# Tuning a minibinder against Tsarbombavirus flavodoxin, one swap at a time

Target, Tsarbombavirus flavodoxin: MTFKKPASLIVASEKGNTLGILHYLEDKDFEFTERITKFRGTDEIQRALDYADIVVLGVSTYSTTYQQEPEFPKQIARFQETLESIEGKQVILFGSGRSEYPLFCGALDYLESVLKEKNTILAKYKFEGYPRETQKKEFAKLVKEHIYANN

Starting minibinder: QELITPEEYREKKKEATKELLSQGVSEDDVAEYLKIFVIQSDRDVREMTKDGAEFKFNELFNRVKKDMARQ

Backbone model:
């Protein structure tokens, strides 16, 4: 018998690359999905977090050539307090970056370091640029295995 | 898996821009949607299948549709 755990998908992408990995996931896999734009308020993000046992959180990493430490992703800075306050969740982190920058996918490393204190980090899935078809399928399998775990 | 060319992708981007403007989306909002949903570099586009490009533009149109319905 297979149980479906309530999961929320929250993704902030820049240049579209991080969103591309979602190709083989469907909205029906999630209780809530949010692809963050400037048109959404923080109460929808809080509701998405409240509903979920599993939070699938995607962010892009773009850093300067001088950056030496992981930082919270600037594109979602307005949600920093909300995202850093979650506890008791299972979290899957994902996102695109570039190896030309000093901190490959550093935003994911930052989020892991903050969230692991009060949550369980199930995976941190990094990819470069636009995801390959094999990566899209691998990510979908990873997410679905946690959402639809056998009992 | 048949890859899309950067030229074909830019044409889809132009078509999407025109479609969003025709639906009444402001120029500034179109630019914001494109910044988030559309691939920006030819290097990344060269990795994309035609099916992947269709997925990306469908995500864009579906999000705009949802946002306009909330108005």
């Amino acid at each position: 018998m297979t149980f479906k755990k309530p999961a929320s998908l929250i993704v902030a992408s820049e240049k579209g690359n991080t969103l591309g990995i979602l190709h083989y996931l469907e909205d029906k896999d999630f209780e809530f999905t949010e692809r963050i734009t400037k048109f959404r308020g923080t109460d929808e993000i809080q509701r998405a977090l409240d509903y979920a046992d599993i939070v699938v959180l995607g962010v892009s990493t773009y850093s300067t050539t001088y950056q030496q430490e992981p930082e919270f992703p600037k594109q979602i800075a307005r949600f920093q307090e909300t995202l850093e306050s979650i506890e008791g969740k299972q979290v899957i982190l994902f996102g695109s970056g570039r190896s030309e920058y000093p901190l490959f996918c550093g935003a994911l490393d930052y989020l892991e370091s903050v969230l692991k204190e009060k949550n369980t980090i199930l995976a941190k899935y990094k990819f470069e640029g636009y995801p390959r078809e094999t990566q899209k399928k691998e990510f979908a399998k990873l997410v679905k295995e946690h959402i639809y775990a056998n009992n | 898996q048949e890859l899309i060319t950067p030229e074909e992708y830019r044409e889809k981007k132009k078509e999407a821009t025109k479609e969003l403007l025709s639906q009444g989306v402001s120029e500034d909002d179109v630019a914001e949607y494109l910044k988030i949903f559309v691939i920006q570099s030819d290097r990344d586009v060269r990795e994309m299948t035609k099916d992947g490009a269709e997925f990306k533009f469908n995500e864009l149109f579906n999000r705009v549709k949802k946002d306009m319905a909330r108005q």

The site centred on the target's Ser13 to Gly16 loop and the helix after it. It was flanked by a strand and loop spanning Thr33 to Gly41, and by a patch including Arg98, Glu100 and Tyr130. All structures and effects here were computed, and none was confirmed by experiment.

Each step made one swap in the baseline, meaning the best binder up to that point.

## 1. D29N

Binder Asp29, in helix 2, formed a salt bridge with target Lys38 and rested against Phe39. Carrying D29N, the binder was predicted to bind far more weakly than the baseline. No reliable pose emerged. Asparagine has nearly the same shape, which suggests that the charge mattered.

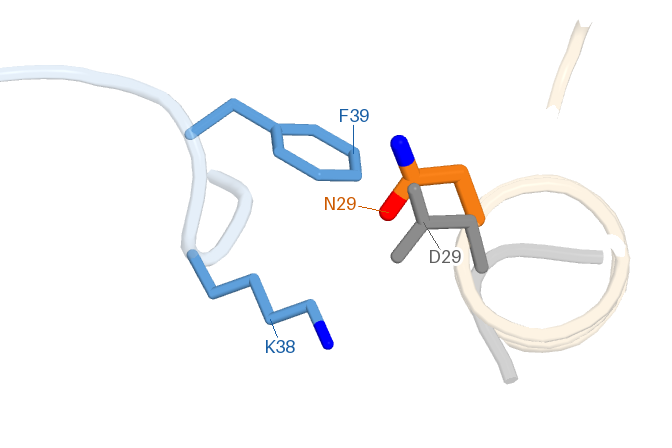
D29N beside target Lys38 and Phe39, with the old side chain gray, the new one orange and target residues blue. These views use one predicted model apiece and draw its polar contacts as dashes; some don't hold up in repeat predictions, and the text doesn't count them.

## 2. G52T

Binder Gly52, in helix 4, grazed target His23, Tyr130 and Lys136. G52T was worth a look because it severely impaired predicted binding. The placement became uncertain, perhaps because a branched side chain did not fit where glycine had allowed a close approach.

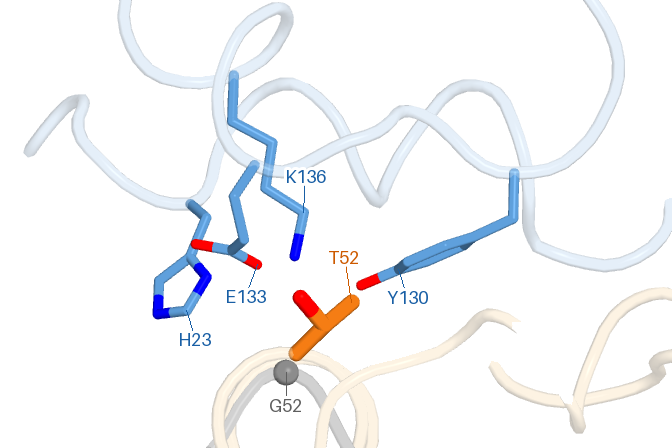
G52T overlaid on the baseline pose, with target His23, Tyr130, Glu133 and Lys136.

## 3. D44R

Binder Asp44, in helix 3, paired with target Arg98, hydrogen-bonded to Asn17 and the Tyr130 backbone, and lay against Gly129 and Tyr130. In the model, D44R appeared to compromise binding badly. There was no trustworthy pose, but a long cation would probably suit few of those partners.

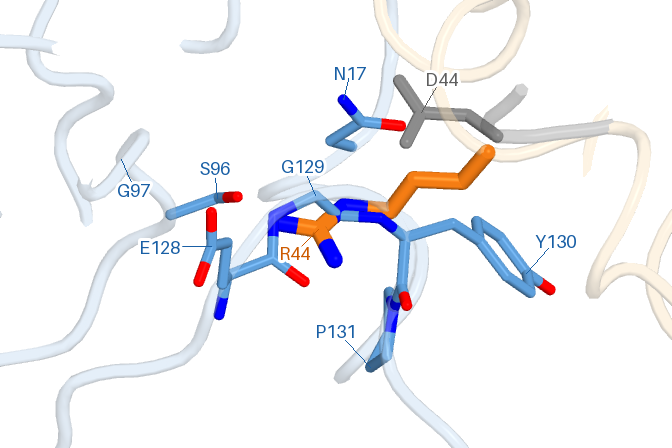
D44R overlaid on the baseline pose, with target residues including Asn17, Gly129 and Tyr130.

## 4. Y33W

Binder Tyr33, in helix 2, leaned on target Phe39. For predicted binding, Y33W was highly detrimental. The complex could not be modelled with confidence, so a poor fit of the larger ring is only a guess.

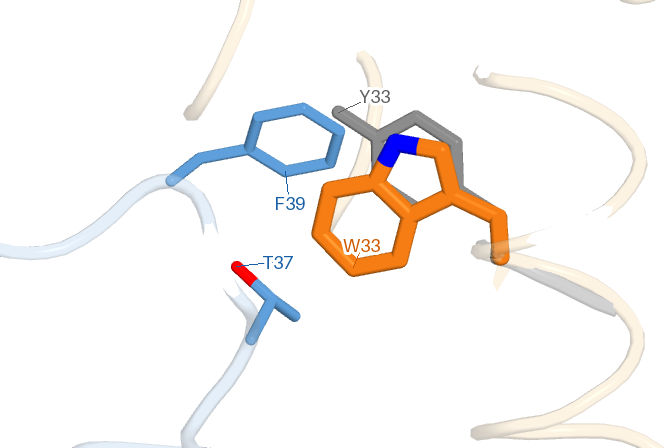
Y33W overlaid on the baseline pose, with target Thr37 and Phe39.

## 5. E47A

Binder Glu47, in helix 3, only brushed target Tyr130 and Arg132. With E47A, the computed interaction was much weaker than the baseline's, and the pose was unreliable. Such light contact hardly explains the drop, though attraction to Arg132 may have been lost.

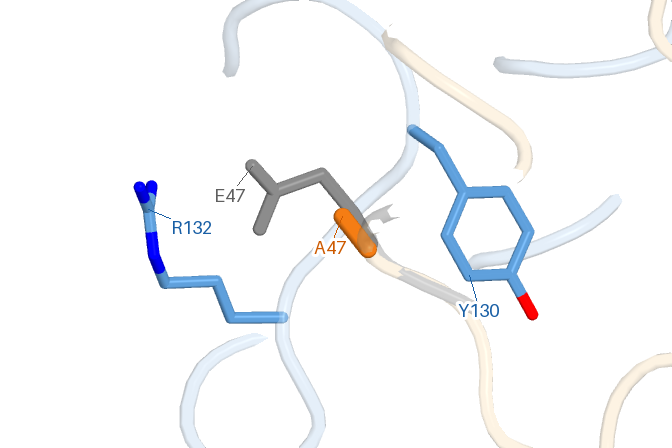
E47A overlaid on the baseline pose, with target Tyr130 and Arg132.

## 6. D29F

D29F revisited binder Asp29, the partner of target Lys38 and Phe39. It impaired predicted binding and left the pose in doubt. The ring may have offered some packing, but like asparagine it could not supply the salt bridge.

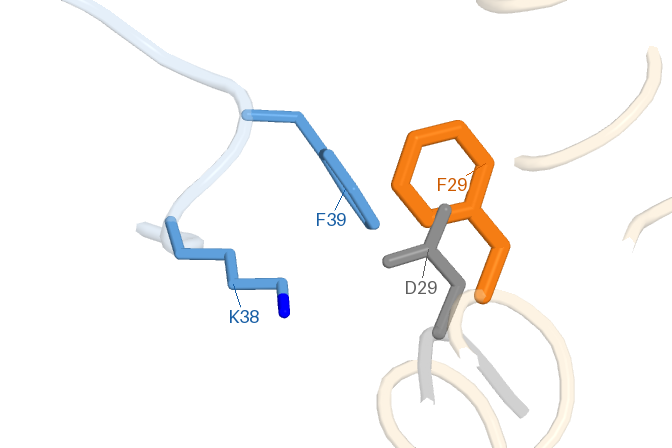
D29F with target Lys38 and Phe39.

## 7. I39G

Binder Ile39 sat in a loop, against target Tyr130. In the prediction, I39G appeared to boost binding greatly, and it joined the baseline.

Binder Gly39 and Gln40 both gained backbone-to-backbone hydrogen bonds with target Lys15. Gln40 also settled against target Gly16 and bonded to its backbone, while binder Lys35 lost its contacts with target Glu14 and Lys15. Glycine's conformational freedom probably let the two loops align.

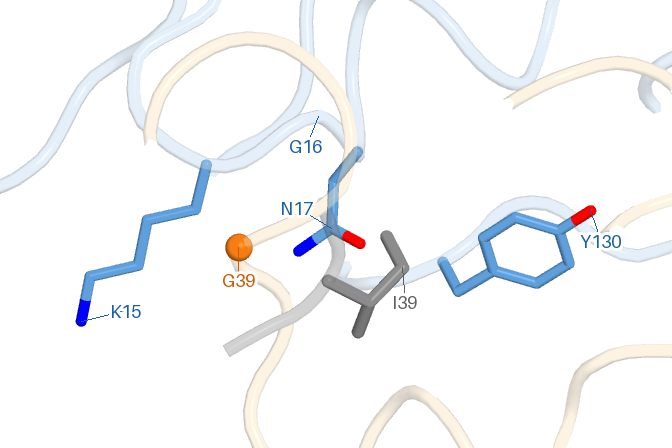
I39G with target Lys15, Gly16, Asn17 and Tyr130.

## 8. R43Y

Binder Arg43, in helix 3, formed a salt bridge with target Glu100 while touching the like-charged Arg98. For modelled binding, R43Y was very detrimental. The tyrosine found no lasting partner, and binder Gly39 and Gln40 lost their backbone pairing with target Lys15. The bridge may have helped hold that loop in place.

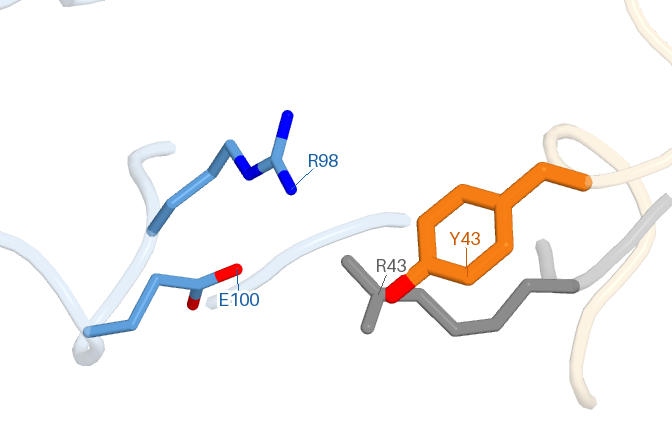
R43Y with target Arg98 and Glu100.

## 9. F37W

Binder Phe37, in helix 2, nestled against target Leu19 and Arg35. Carrying F37W, the binder was expected to bind far more weakly than the baseline. No dependable pose resulted, possibly because the indole was too bulky for that space.

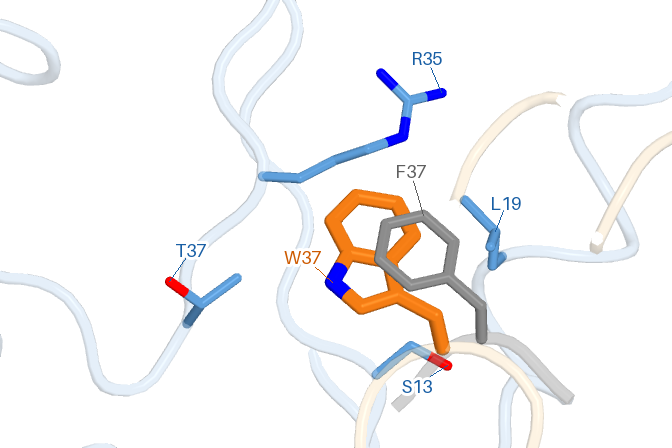
F37W with target Ser13, Leu19, Arg35 and Thr37.

## 10. D44T

Binder Asp44 still engaged target Asn17, Arg98 and Tyr130. D44T deserved a look because it sharply impaired predicted binding. Threonine merely skimmed target Lys15, Asn17 and Tyr130, and the binder loop's backbone pairing with Lys15 disappeared. Together with D44R, this pointed to a need for the carboxylate.

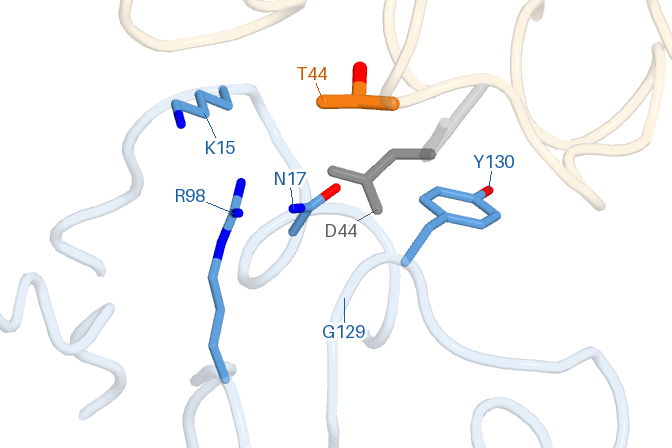
D44T with target Lys15, Asn17, Arg98, Gly129 and Tyr130.

## 11. T49N

Binder Thr49, in a loop, rested on target Glu133. As computed, T49N appeared to compromise binding severely. Without a credible pose the cause stayed unclear, although threonine's branching may have supported the packing or the loop's shape.

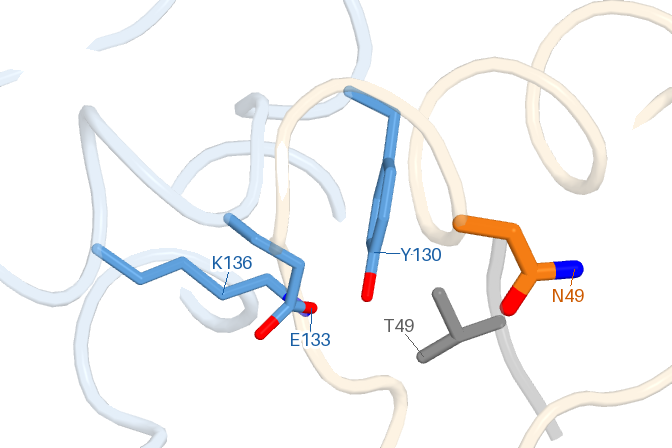
T49N overlaid on the baseline pose, with target Tyr130, Glu133 and Lys136.

## 12. V38Y

Binder Val38, in helix 2, made only glancing contact with target Lys15. For predicted binding, V38Y was strongly detrimental. Tyrosine made no consistent target contact, and binder Gln40 and Lys56 lost hydrogen bonds to target Gly16, though others formed elsewhere. The added bulk may have disturbed the binder's own packing.

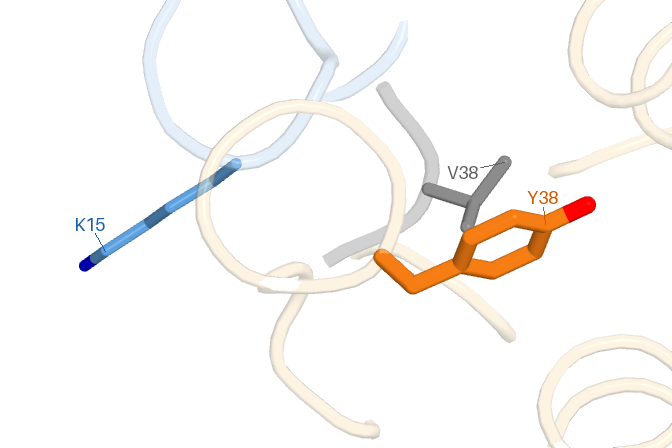
V38Y with target Lys15.

## 13. R63T

Binder Arg63, in helix 4, paired with target Glu34 and hydrogen-bonded to the Arg35 backbone, while lying against the positive Arg40. With R63T, the modelled interaction was stronger than the baseline's, so the swap was kept.

Threonine just grazed target Arg35 and Thr37, while binder Tyr33 and Phe37 gained packing against Thr37. Binder Glu32 lost its packing, and a backbone bond to target Lys15 passed from binder Gly39 to Lys35. Less crowding and repulsion near target Arg40 plausibly outweighed the lost bridge.

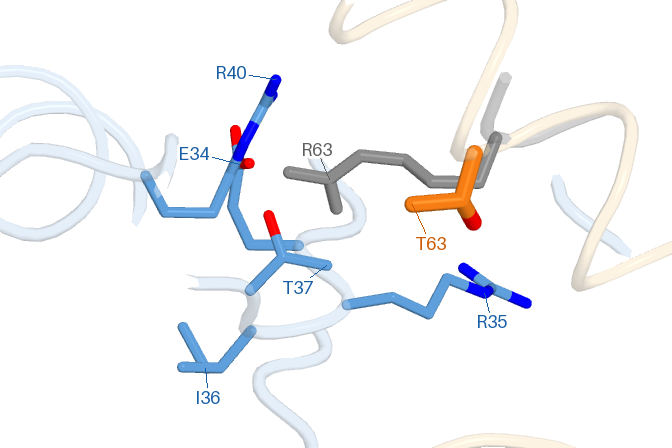
R63T with target Glu34, Arg35, Ile36, Thr37 and Arg40.

## 14. K35A

Binder Lys35, in helix 2, shared a backbone hydrogen bond with target Lys15. K35A was of interest because it hardly moved predicted binding, and the baseline stayed. Alanine lightly touched target Glu14, Lys15 and Gly16, suggesting that the lysine side chain had added little at this stage.

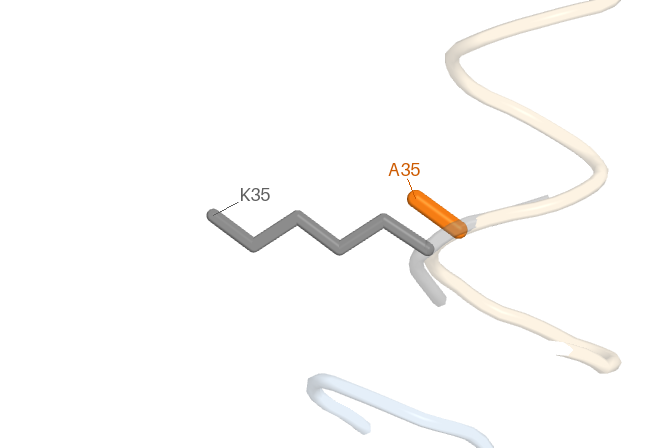
K35A, with no target residue near enough to draw.

## 15. K56L

Binder Lys56, in helix 4, touched target Gly16 and hydrogen-bonded to its backbone. In the model, K56L appeared to boost binding, and it was carried forward.

Leucine packed against target Leu19, and the backbone bond to target Lys15 returned from binder Lys35 to Gly39. Binder Ile36 and Phe37 each gave up some packing. Covering Leu19 with a hydrophobic side chain was probably worth more than lysine's polar contact.

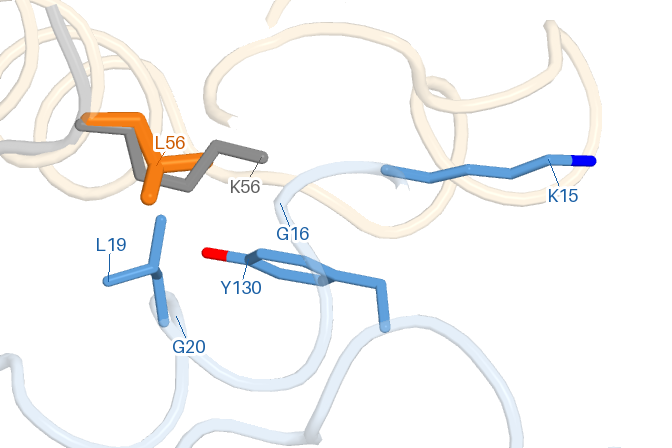
K56L with target Lys15, Gly16, Leu19, Gly20 and Tyr130.

## 16. Y33R

Binder Tyr33 now lay against target Thr37 and Phe39. For predicted binding, Y33R was about neutral, and it was not kept. Arginine still touched Phe39, although binder Asp29 lost its bridge to target Lys38. A flexible chain may have fitted where rigid tryptophan did not, but the two were tried on different baselines.

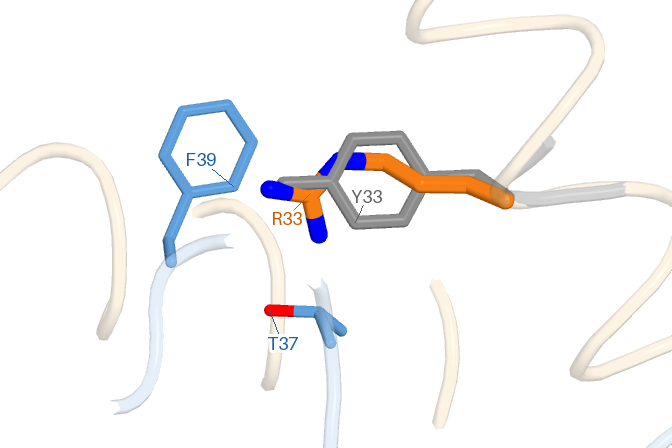
Y33R with target Thr37 and Phe39.

## 17. S41N

Binder Ser41, in a loop, had no regular partner on the target. Carrying S41N, the binder roughly matched the baseline in predicted binding, so serine stayed. Asparagine scarcely reached target Arg98, consistent with a peripheral position.

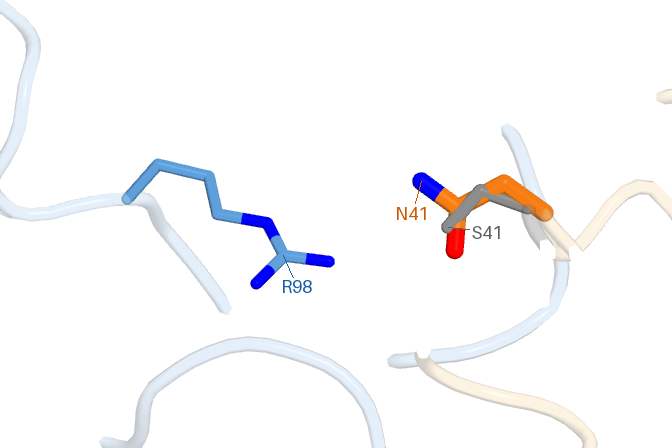
S41N with target Arg98.

## The final design and what the target wants

The best design combined I39G, R63T and K56L. It was predicted to bind far better than the start, with a confidently modelled interface.

Final minibinder: QELITPEEYREKKKEATKELLSQGVSEDDVAEYLKIFVGQSDRDVREMTKDGAEFLFNELFNTVKKDMARQ

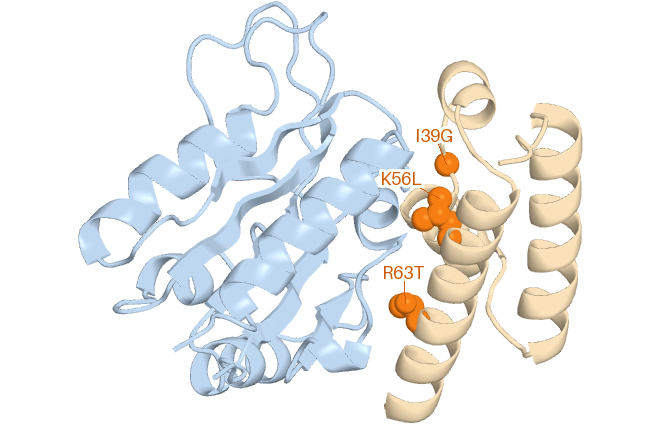
The final complex, with the target pale blue, the binder pale orange and side chains that differ from the start as orange spheres.

The predictions favored acidic binder residues facing the target's basic ones: Asp29 at Lys38, Asp44 at Arg98 and Glu47 at Arg132, all salt bridges in the final model. Binder Arg43 supplied the opposite pairing with target Glu100. At the centre, they favored binder Gly39, whose loop paired with the backbone of target Lys15, and hydrophobic binder Phe37 and Leu56 over target Leu19. Binder Met48 and Phe55 added packing but were never varied.

On the binder, the models also preferred glycine to threonine at 52, threonine to asparagine at 49, and a short threonine to arginine at 63. Positions 33, 35 and 41 tolerated arginine, alanine and asparagine respectively. The predictions argued against removing the paired charges, enlarging the rings at 33 or 37 to tryptophan, and adding bulk at 38 or 52, even though those two made little direct contact.